Substitutions in a minibinder against beta-phosphoglucomutase

The target is beta-phosphoglucomutase from Burkholderiales.

Target sequence: MSMTQRAFVFDMDGTIVDNMAFHTDSWLRFFALRGQTLDADEFFRATAGRQGREIMRSYLGEHLTDDELALLDHEKESLYRELYAPHRKAVDGFDALIAQAKAQGVKLAVGTAAPPANVEFTLDGLDLRRHFDAIVGATDVARGKPHPDVFLKAAELCGVAPEHCIVFEDAPLGVEAARRAGMRCIVLTTTLPASSFAGFDNVIAIVRDFTELKAELLFA

Starting minibinder, 66 residues: MSEALRIMIEFFKENYGDVDEGLEKFYNNSEGRDAFWDYADELDEDPARFFRYFEPGAKEEYLASR

Predicted complex (target, then binder):
């Protein structure tokens, strides 16, 4: 019991880094280069939770091939990385949390929908990759969130049972993936307000950043 | 009305007879969401499509449109 293996499994975008505004801005710039001026709030409401490929087809044409979408995705993600690079930093308290977790023997993992280039940009760019026992990205699983696959894979690679995992998330889609994985979840309000998470029975805390988390919740 | 919302409304009408009840189960009840996920799987629909309705204002916009 006292030596039960535990894991913290982090979503990346909106959780390790507070970057979703830069993703929105990158979409607006991407479409502006193509002659479409979009309102940020209207775009966010129309596209939140949708895959980039679906967004691309909706605004640029349903006939786009996978090869065309791959080129467009690369272009849009390159804009995002350019915009965010000078502002890149971890959410407050993240470094202290991972230091505490390592001192307690807790396994650390990432479960993200992000492509490999963005994982490298974020985790290697912040010198954070070396802390994680497992990193599971979009290409490592067959099904994305809200399917539990990414979080189940992260737990498997850490050798930790789902009931001993805590997922850290900023989006209802990821909280649901954690619920379906049988995992407790801590929500960060970097992207959405606390009210967006009222319907999830696996949420054990809602915080603005990692400095608000207490050791008793995390390590008891 | 988006195709995702239309799919949700059809399910709620068929299974609850009341779209408001279906909406409450989707937002607030994990068993209600699981039932909808089974339906989405039957249609081969990506469940991520349906999460925009957790965003601020989306529930209100839906209720105003009914």
């Amino acid at each position: 019991m006292s030596m039960t293996q535990r894991a913290f499994v982090f979503d990346m975008d909106g959780t390790i880094v507070d970057n979703m505004a830069f993703h929105t801005d990158s979409w607006l710039r991407f479409f502006a280069l193509r002659g479409q001026t979009l309102d940020a709030d209207e775009f966010f409401r129309a596209t939140a939770g949708r895959q980039g490929r679906e967004i691309m087809r909706s605004y640029l044409g349903e006939h786009l091939t996978d090869d065309e979408l791959a080129l467009l995705d690369h272009e849009k993600e390159s804009l995002y990385r350019e915009l965010y690079a000078p502002h890149r930093k971890a959410v407050d308290g993240f470094d202290a949390l991972i230091a505490q977790a390592k001192a307690q023997g807790v396994k650390l993992a990432v479960g993200t929908a992000a492509p490999p280039a963005n994982v490298e940009f974020t985790l290697d760019g912040l010198d954070l990759r070396r802390h994680f026992d497992a990193i599971v990205g979009a290409t490592d699983v067959a099904r994305g969130k809200p399917h539990p696959d990414v979080f189940l894979k992260a737990a498997e690679l850490c050798g930790v049972a789902p009931e001993h995992c805590i997922v850290f998330e900023d989006a209802p889609l990821g909280v649901e993936a954690a619920r379906r994985a049988g995992m407790r979840c801590i929500v960060l309000t970097t992207t959405l307000p606390a009210s967006s998470f009222a319907g999830f029975d696996n949420v054990i805390a809602i915080v603005r950043d990692f400095t608000e988390l207490k050791a008793e919740l995390l390590f008891a | 009305m988006s195709e995702a919302l239309r799919i949700m409304i059809e399910f709620f009408k068929e299974n609850y007879g009341d779209v408001d009840e279906g909406l409450e189960k989707f937002y607030n009840n994990s068993e209600g969401r699981d039932a909808f996920w089974d339906y989405a799987d039957e249609l081969d629909e990506d469940p991520a499509r349906f999460f925009r309705y957790f965003e601020p204002g989306a529930k209100e916009e839906y209720l105003a449109s009914r």

Every structure and every effect on binding described here comes from computation, not from an experiment.

Step 1. What does E55L+Y62I do to the starting binder?

Prediction: A gain in predicted binding, and this variant becomes the reference, the design on which further substitutions are made. In a binder loop, E55 lies against target F44 and A48, whereas L55 meets target F44, R45 and L192. Leucine plausibly suits this largely nonpolar patch better than a carboxylate. Binder F51 also shifts from target P146 and E176 toward A48 and G49. Position 62, in helix 5, has no lasting target contact either way, though its contribution is not isolated.

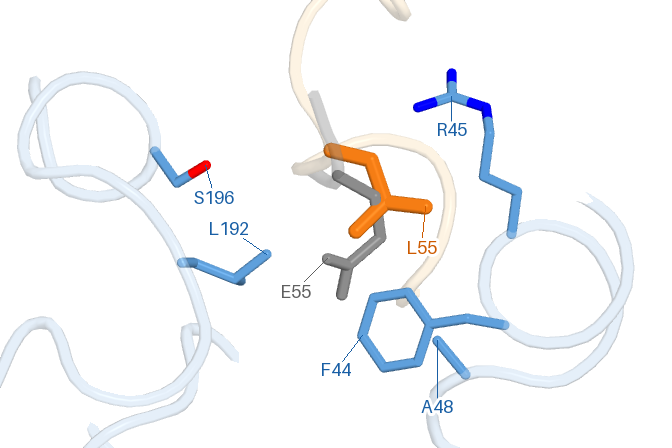
E55L beside target F44, R45, A48, L192 and S196, with the old side chain gray, the new one orange and target residues blue. Dashes in these pictures mark polar contacts in a single prediction; the discussion ignores those that don't recur across predictions.

Step 2. How does the binder fare with R33W+R52L?

Prediction: It is predicted to bind far worse, with no reliable placement on the target. In the reference, R33 of helix 3 forms a salt bridge with target E176, rests on F200 and hydrogen-bonds to the G199 backbone. Tryptophan cannot supply that charge, a likely cost. Binder R52, in helix 4, only grazes the target.

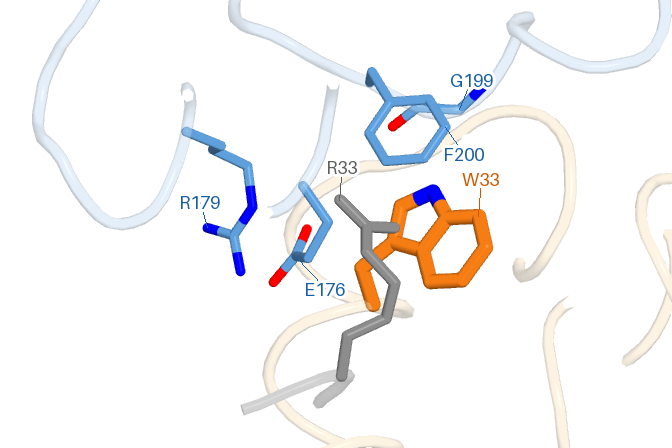
R33W with target E176, R179, G199 and F200.

Step 3. What follows from D46N+A48W in the binder?

Prediction: Essentially no change, so neither substitution is kept. In the loop, N46 removes a negative charge near target E54 and touches Q51. In helix 4, W48 replaces a marginally engaged alanine, lying against target G49 and L173 and hydrogen-bonding to the K145 backbone. These added contacts bring no net predicted benefit.

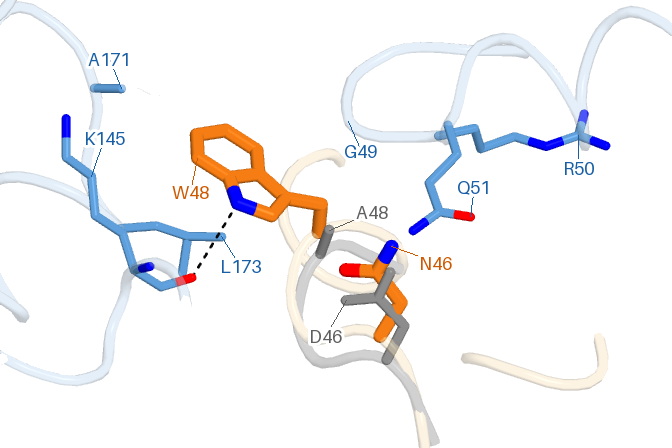
A48W and D46N among target G49, R50, Q51, K145, A171 and L173.

Step 4. What is the effect of W37F+F54A?

Prediction: A large predicted loss, leaving the binding mode uncertain. Binder W37, in helix 3, contacts target P146, L173 and R180 and hydrogen-bonds to E176. Binder F54, in helix 4, sits against target P172 and F200. Phenylalanine lacks tryptophan's ring NH, and alanine has no ring at all, so either substitution could be responsible.

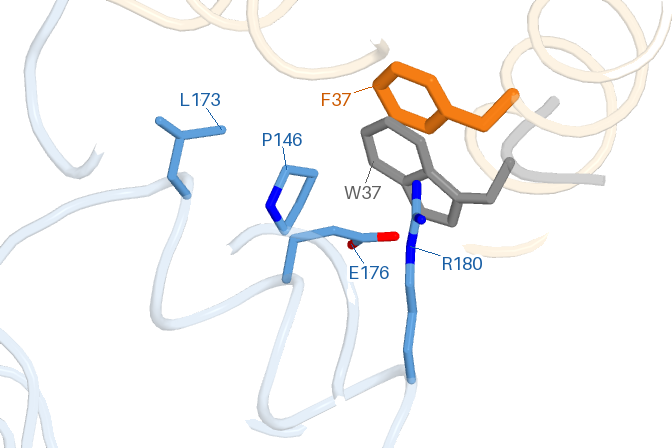
W37F with target P146, L173, E176 and R180.

Step 5. How does F51K+F54I compare with the reference?

Prediction: This variant is predicted to bind much worse and finds no dependable pose. Binder F51, in helix 4, nestles among target A48, G49, A171, P172, L173 and L192. Burying a charged lysine in that nonpolar hollow is probably costly, and isoleucine may not replace the flat ring of binder F54.

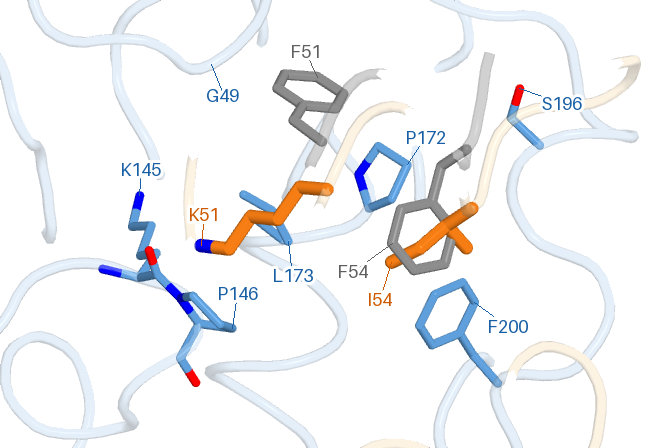
F51K and F54I laid onto the reference pose, with target G49, K145, P146, P172, L173, S196 and F200.

Step 6. What happens with R49K+P56N?

Prediction: A large loss is predicted. Binder R49, in helix 4, lies near the like-charged target R50, while K49 just brushes target E54. In the loop, P56 touches target P193 and makes a backbone hydrogen bond to target R45; N56 bonds to S195 instead. Binder F51 also loses target L192, and F54 its backbone bond to target S196. Proline's rigidity may hold this stretch in place.

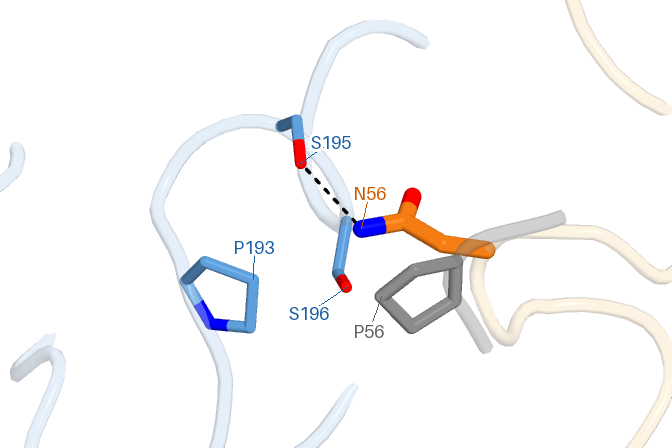
P56N near target P193, S195 and S196.

Step 7. And with D41G+P56A?

Prediction: The design is predicted to bind far worse, and its position on the target is unresolved. Binder D41 only skims target H147, but glycine could destabilize helix 3. Losing P56 again fits a role for its ring against target P193, although neither step tests it alone.

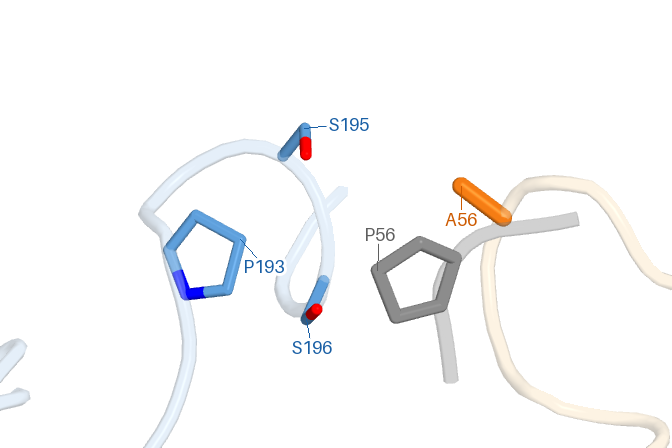
P56A near target P193, S195 and S196.

Step 8. Does S30N+D46T alter binding?

Prediction: Yes, it gives a predicted loss. In helix 3, N30 keeps serine's contact with target R179 and adds hydrogen bonds to R179 and D201. Binder T46 removes the like charge near target E54 and scarcely reaches Q51. These seemingly favorable changes do not explain the result.

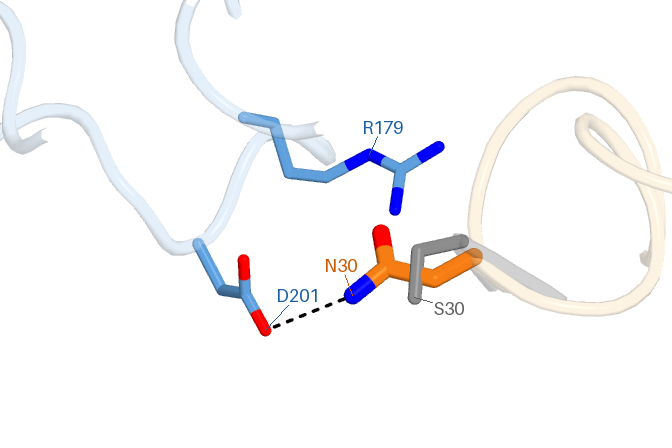
S30N with target R179 and D201.

Step 9. What comes of D41N+D46S?

Prediction: A large predicted loss. Binder N41 stays at the fringe of target H147, as the aspartate does, and S46 makes only glancing contact with target E54. Both substitutions remove negative charge from the binder, but the contacts offer no clear cause.

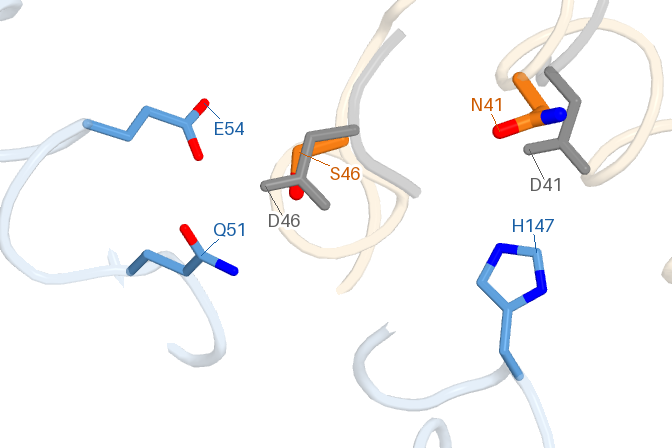
D46S and D41N with target Q51, E54 and H147.

Step 10. How does the design respond to D34Y+R52F?

Prediction: It is predicted to bind much worse, and no trustworthy complex emerges. In the reference, D34 of helix 3 forms salt bridges with target R179 and R180, which a bulky, neutral tyrosine cannot do. Binder R52 has little contact with target R45 and A48, yet its replacement may contribute.

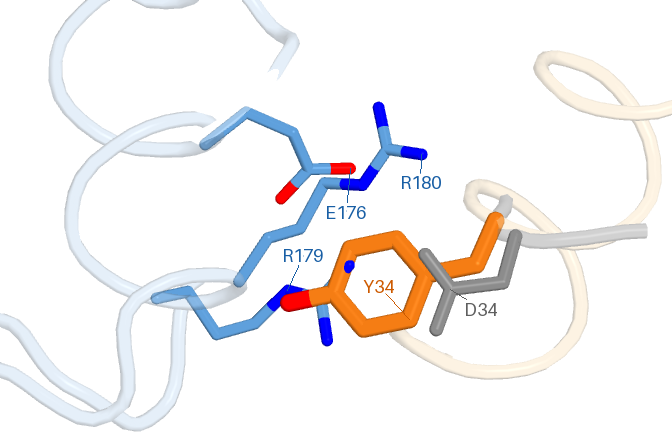
D34Y laid onto the reference pose, with target E176, R179 and R180.

Step 11. What does N28H+S30A do?

Prediction: Predicted binding stays about level, and the reference stands. Position 28, in helix 2, remains at the edge of target G199. Binder A30 touches target R179 as serine does, suggesting that the hydroxyl is dispensable. A salt bridge appears between binder E61 and target R45 without an overall gain.

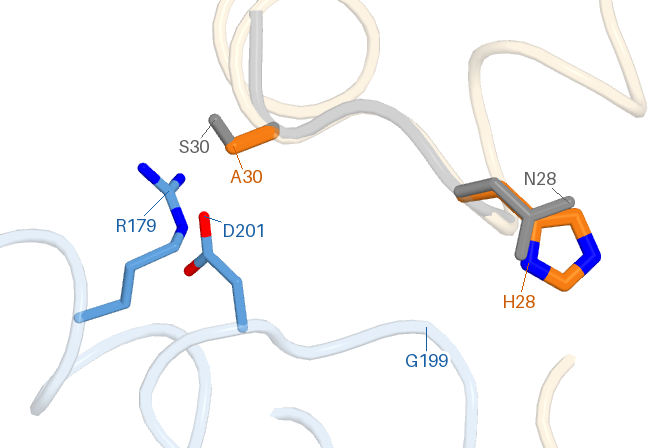
S30A and N28H beside target R179, G199 and D201.

Step 12. What if the binder carries F51Y+F54I?

Prediction: The predicted loss is large, with no convincing pose. Tyrosine keeps the ring of binder F51 but adds a hydroxyl that the hollow around target G49, A171 and P172 may not accommodate. Because F54I also appears in step 5, poorer packing against target P172 and F200 could account for both results.

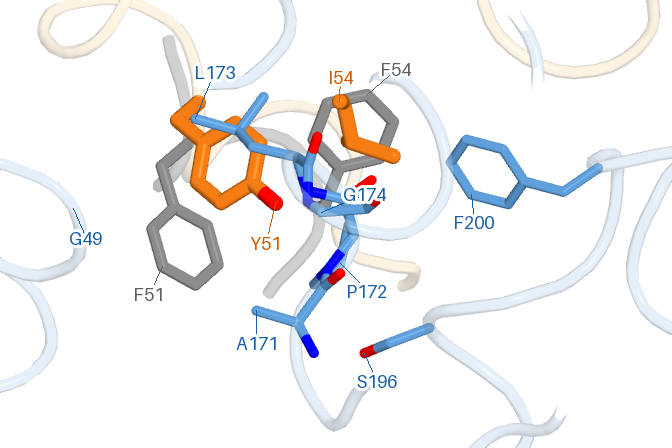
F51Y and F54I laid onto the reference pose, with target G49, A171, P172, L173, G174, S196 and F200.

Step 13. Where does R33A+L55F leave the design?

Prediction: It is predicted to bind far worse and cannot be placed reliably. Alanine at binder position 33 has neither the reach nor the charge to pair with target E176. Phenylalanine at 55 remains hydrophobic but may be too bulky between target F44, R45 and L192.

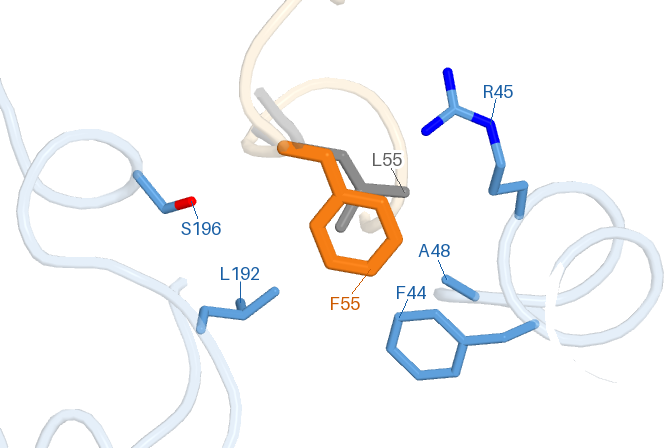
L55F among target F44, R45, A48, L192 and S196.

Step 14. What is the outcome of R33M+F51D?

Prediction: A large predicted loss, without a well-defined complex. Methionine retains much of the length of binder R33 but cannot form its salt bridge or donate its hydrogen bond. Aspartate puts a charge where binder F51 meets nonpolar target surface. Either could be damaging.

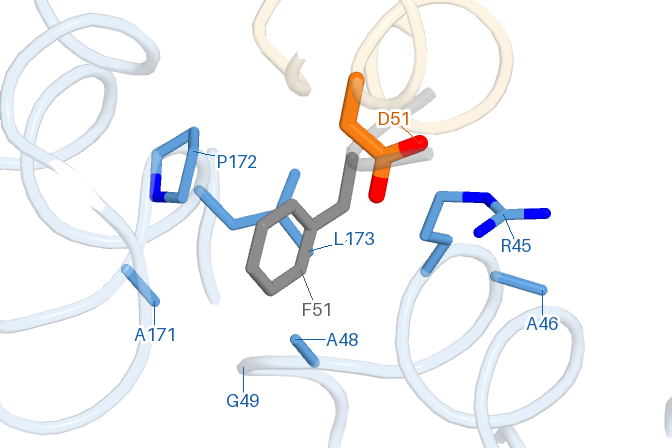
F51D with target R45, A46, A48, G49, A171, P172 and L173.

Step 15. How about R33A+R52H?

Prediction: The variant is predicted to bind much worse, and its orientation is uncertain. Alanine cannot bridge target E176, G199 and F200 as binder R33 does. Tryptophan, methionine and alanine at 33 all accompany large losses, but so do leucine, phenylalanine and histidine at 52, so neither arginine can be singled out.

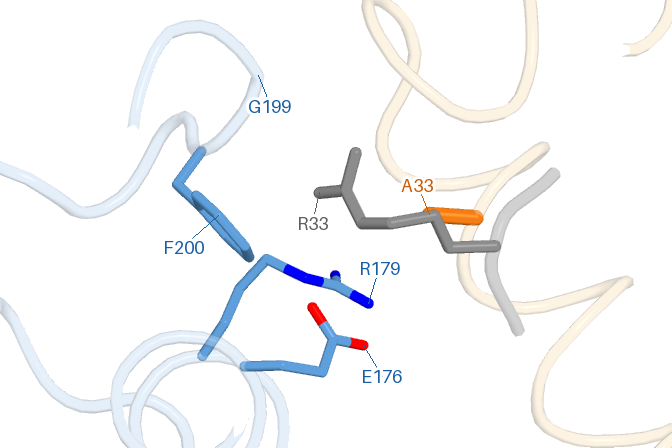
R33A with target E176, R179, G199 and F200.

Step 16. What results from Y27H+A48S in the binder?

Prediction: It is predicted to bind better and becomes the reference. Binder A48 only brushes the target loop around G49, whereas S48 hydrogen-bonds to the G49 backbone. Binder R52 regains a bond to the backbone of target R45, and binder F54 picks up target L173. Position 27, in helix 2, stays barely in reach of target G199. A small hydroxyl meeting exposed backbone is the likelier explanation, though the substitutions are not tested separately.

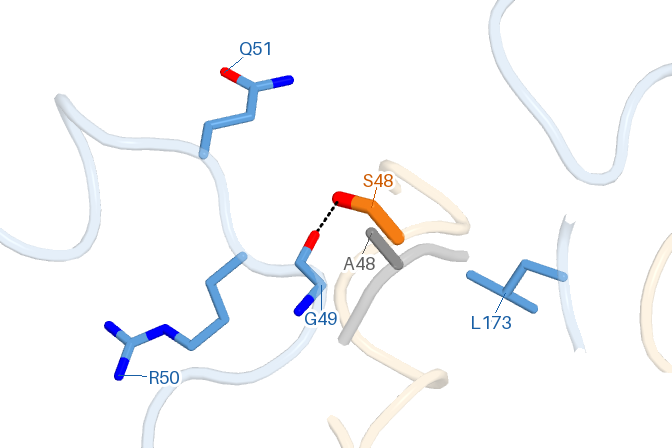
Binder A48S beside target G49, R50, Q51 and L173.

The best design overall carries Y27H+A48S+E55L+Y62I and is predicted to bind far better than the starting binder, with a confidently modelled interface.

Final sequence: MSEALRIMIEFFKENYGDVDEGLEKFHNNSEGRDAFWDYADELDEDPSRFFRYFLPGAKEEILASR

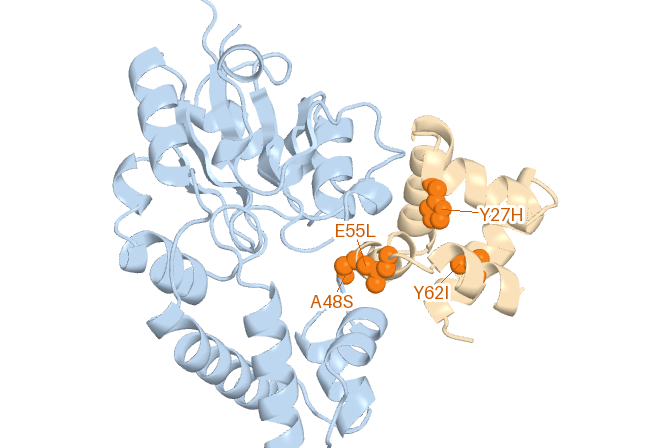
The whole final complex, with the target pale blue, the binder pale orange and side chains that differ from the start as orange spheres.

What does this target want from a binder? The predictions favor a hydrophobic center, with binder F51 in the hollow around target G49, P172 and L173, and F54 against target P172 and F200. Beside them, W37 supplies a broad ring and a hydrogen bond to target E176, while L55 and P56 cover target F44, L192 and P193. Around this center they favor complementary charges, binder R33 for target E176 and binder D34 for target R179, along with a small hydrogen-bonding residue at binder position 48 and arginine at 52.

They disfavor charged or polar groups at binder position 51, smaller side chains at 37 and 54, a larger one at 55, and replacing R33, D34, R52 or P56. Binder D41 and R49, which engage target H147 and E54 in the final model, also look worth keeping. All these preferences are inferred from paired substitutions, and extra contacts alone do not ensure a predicted gain.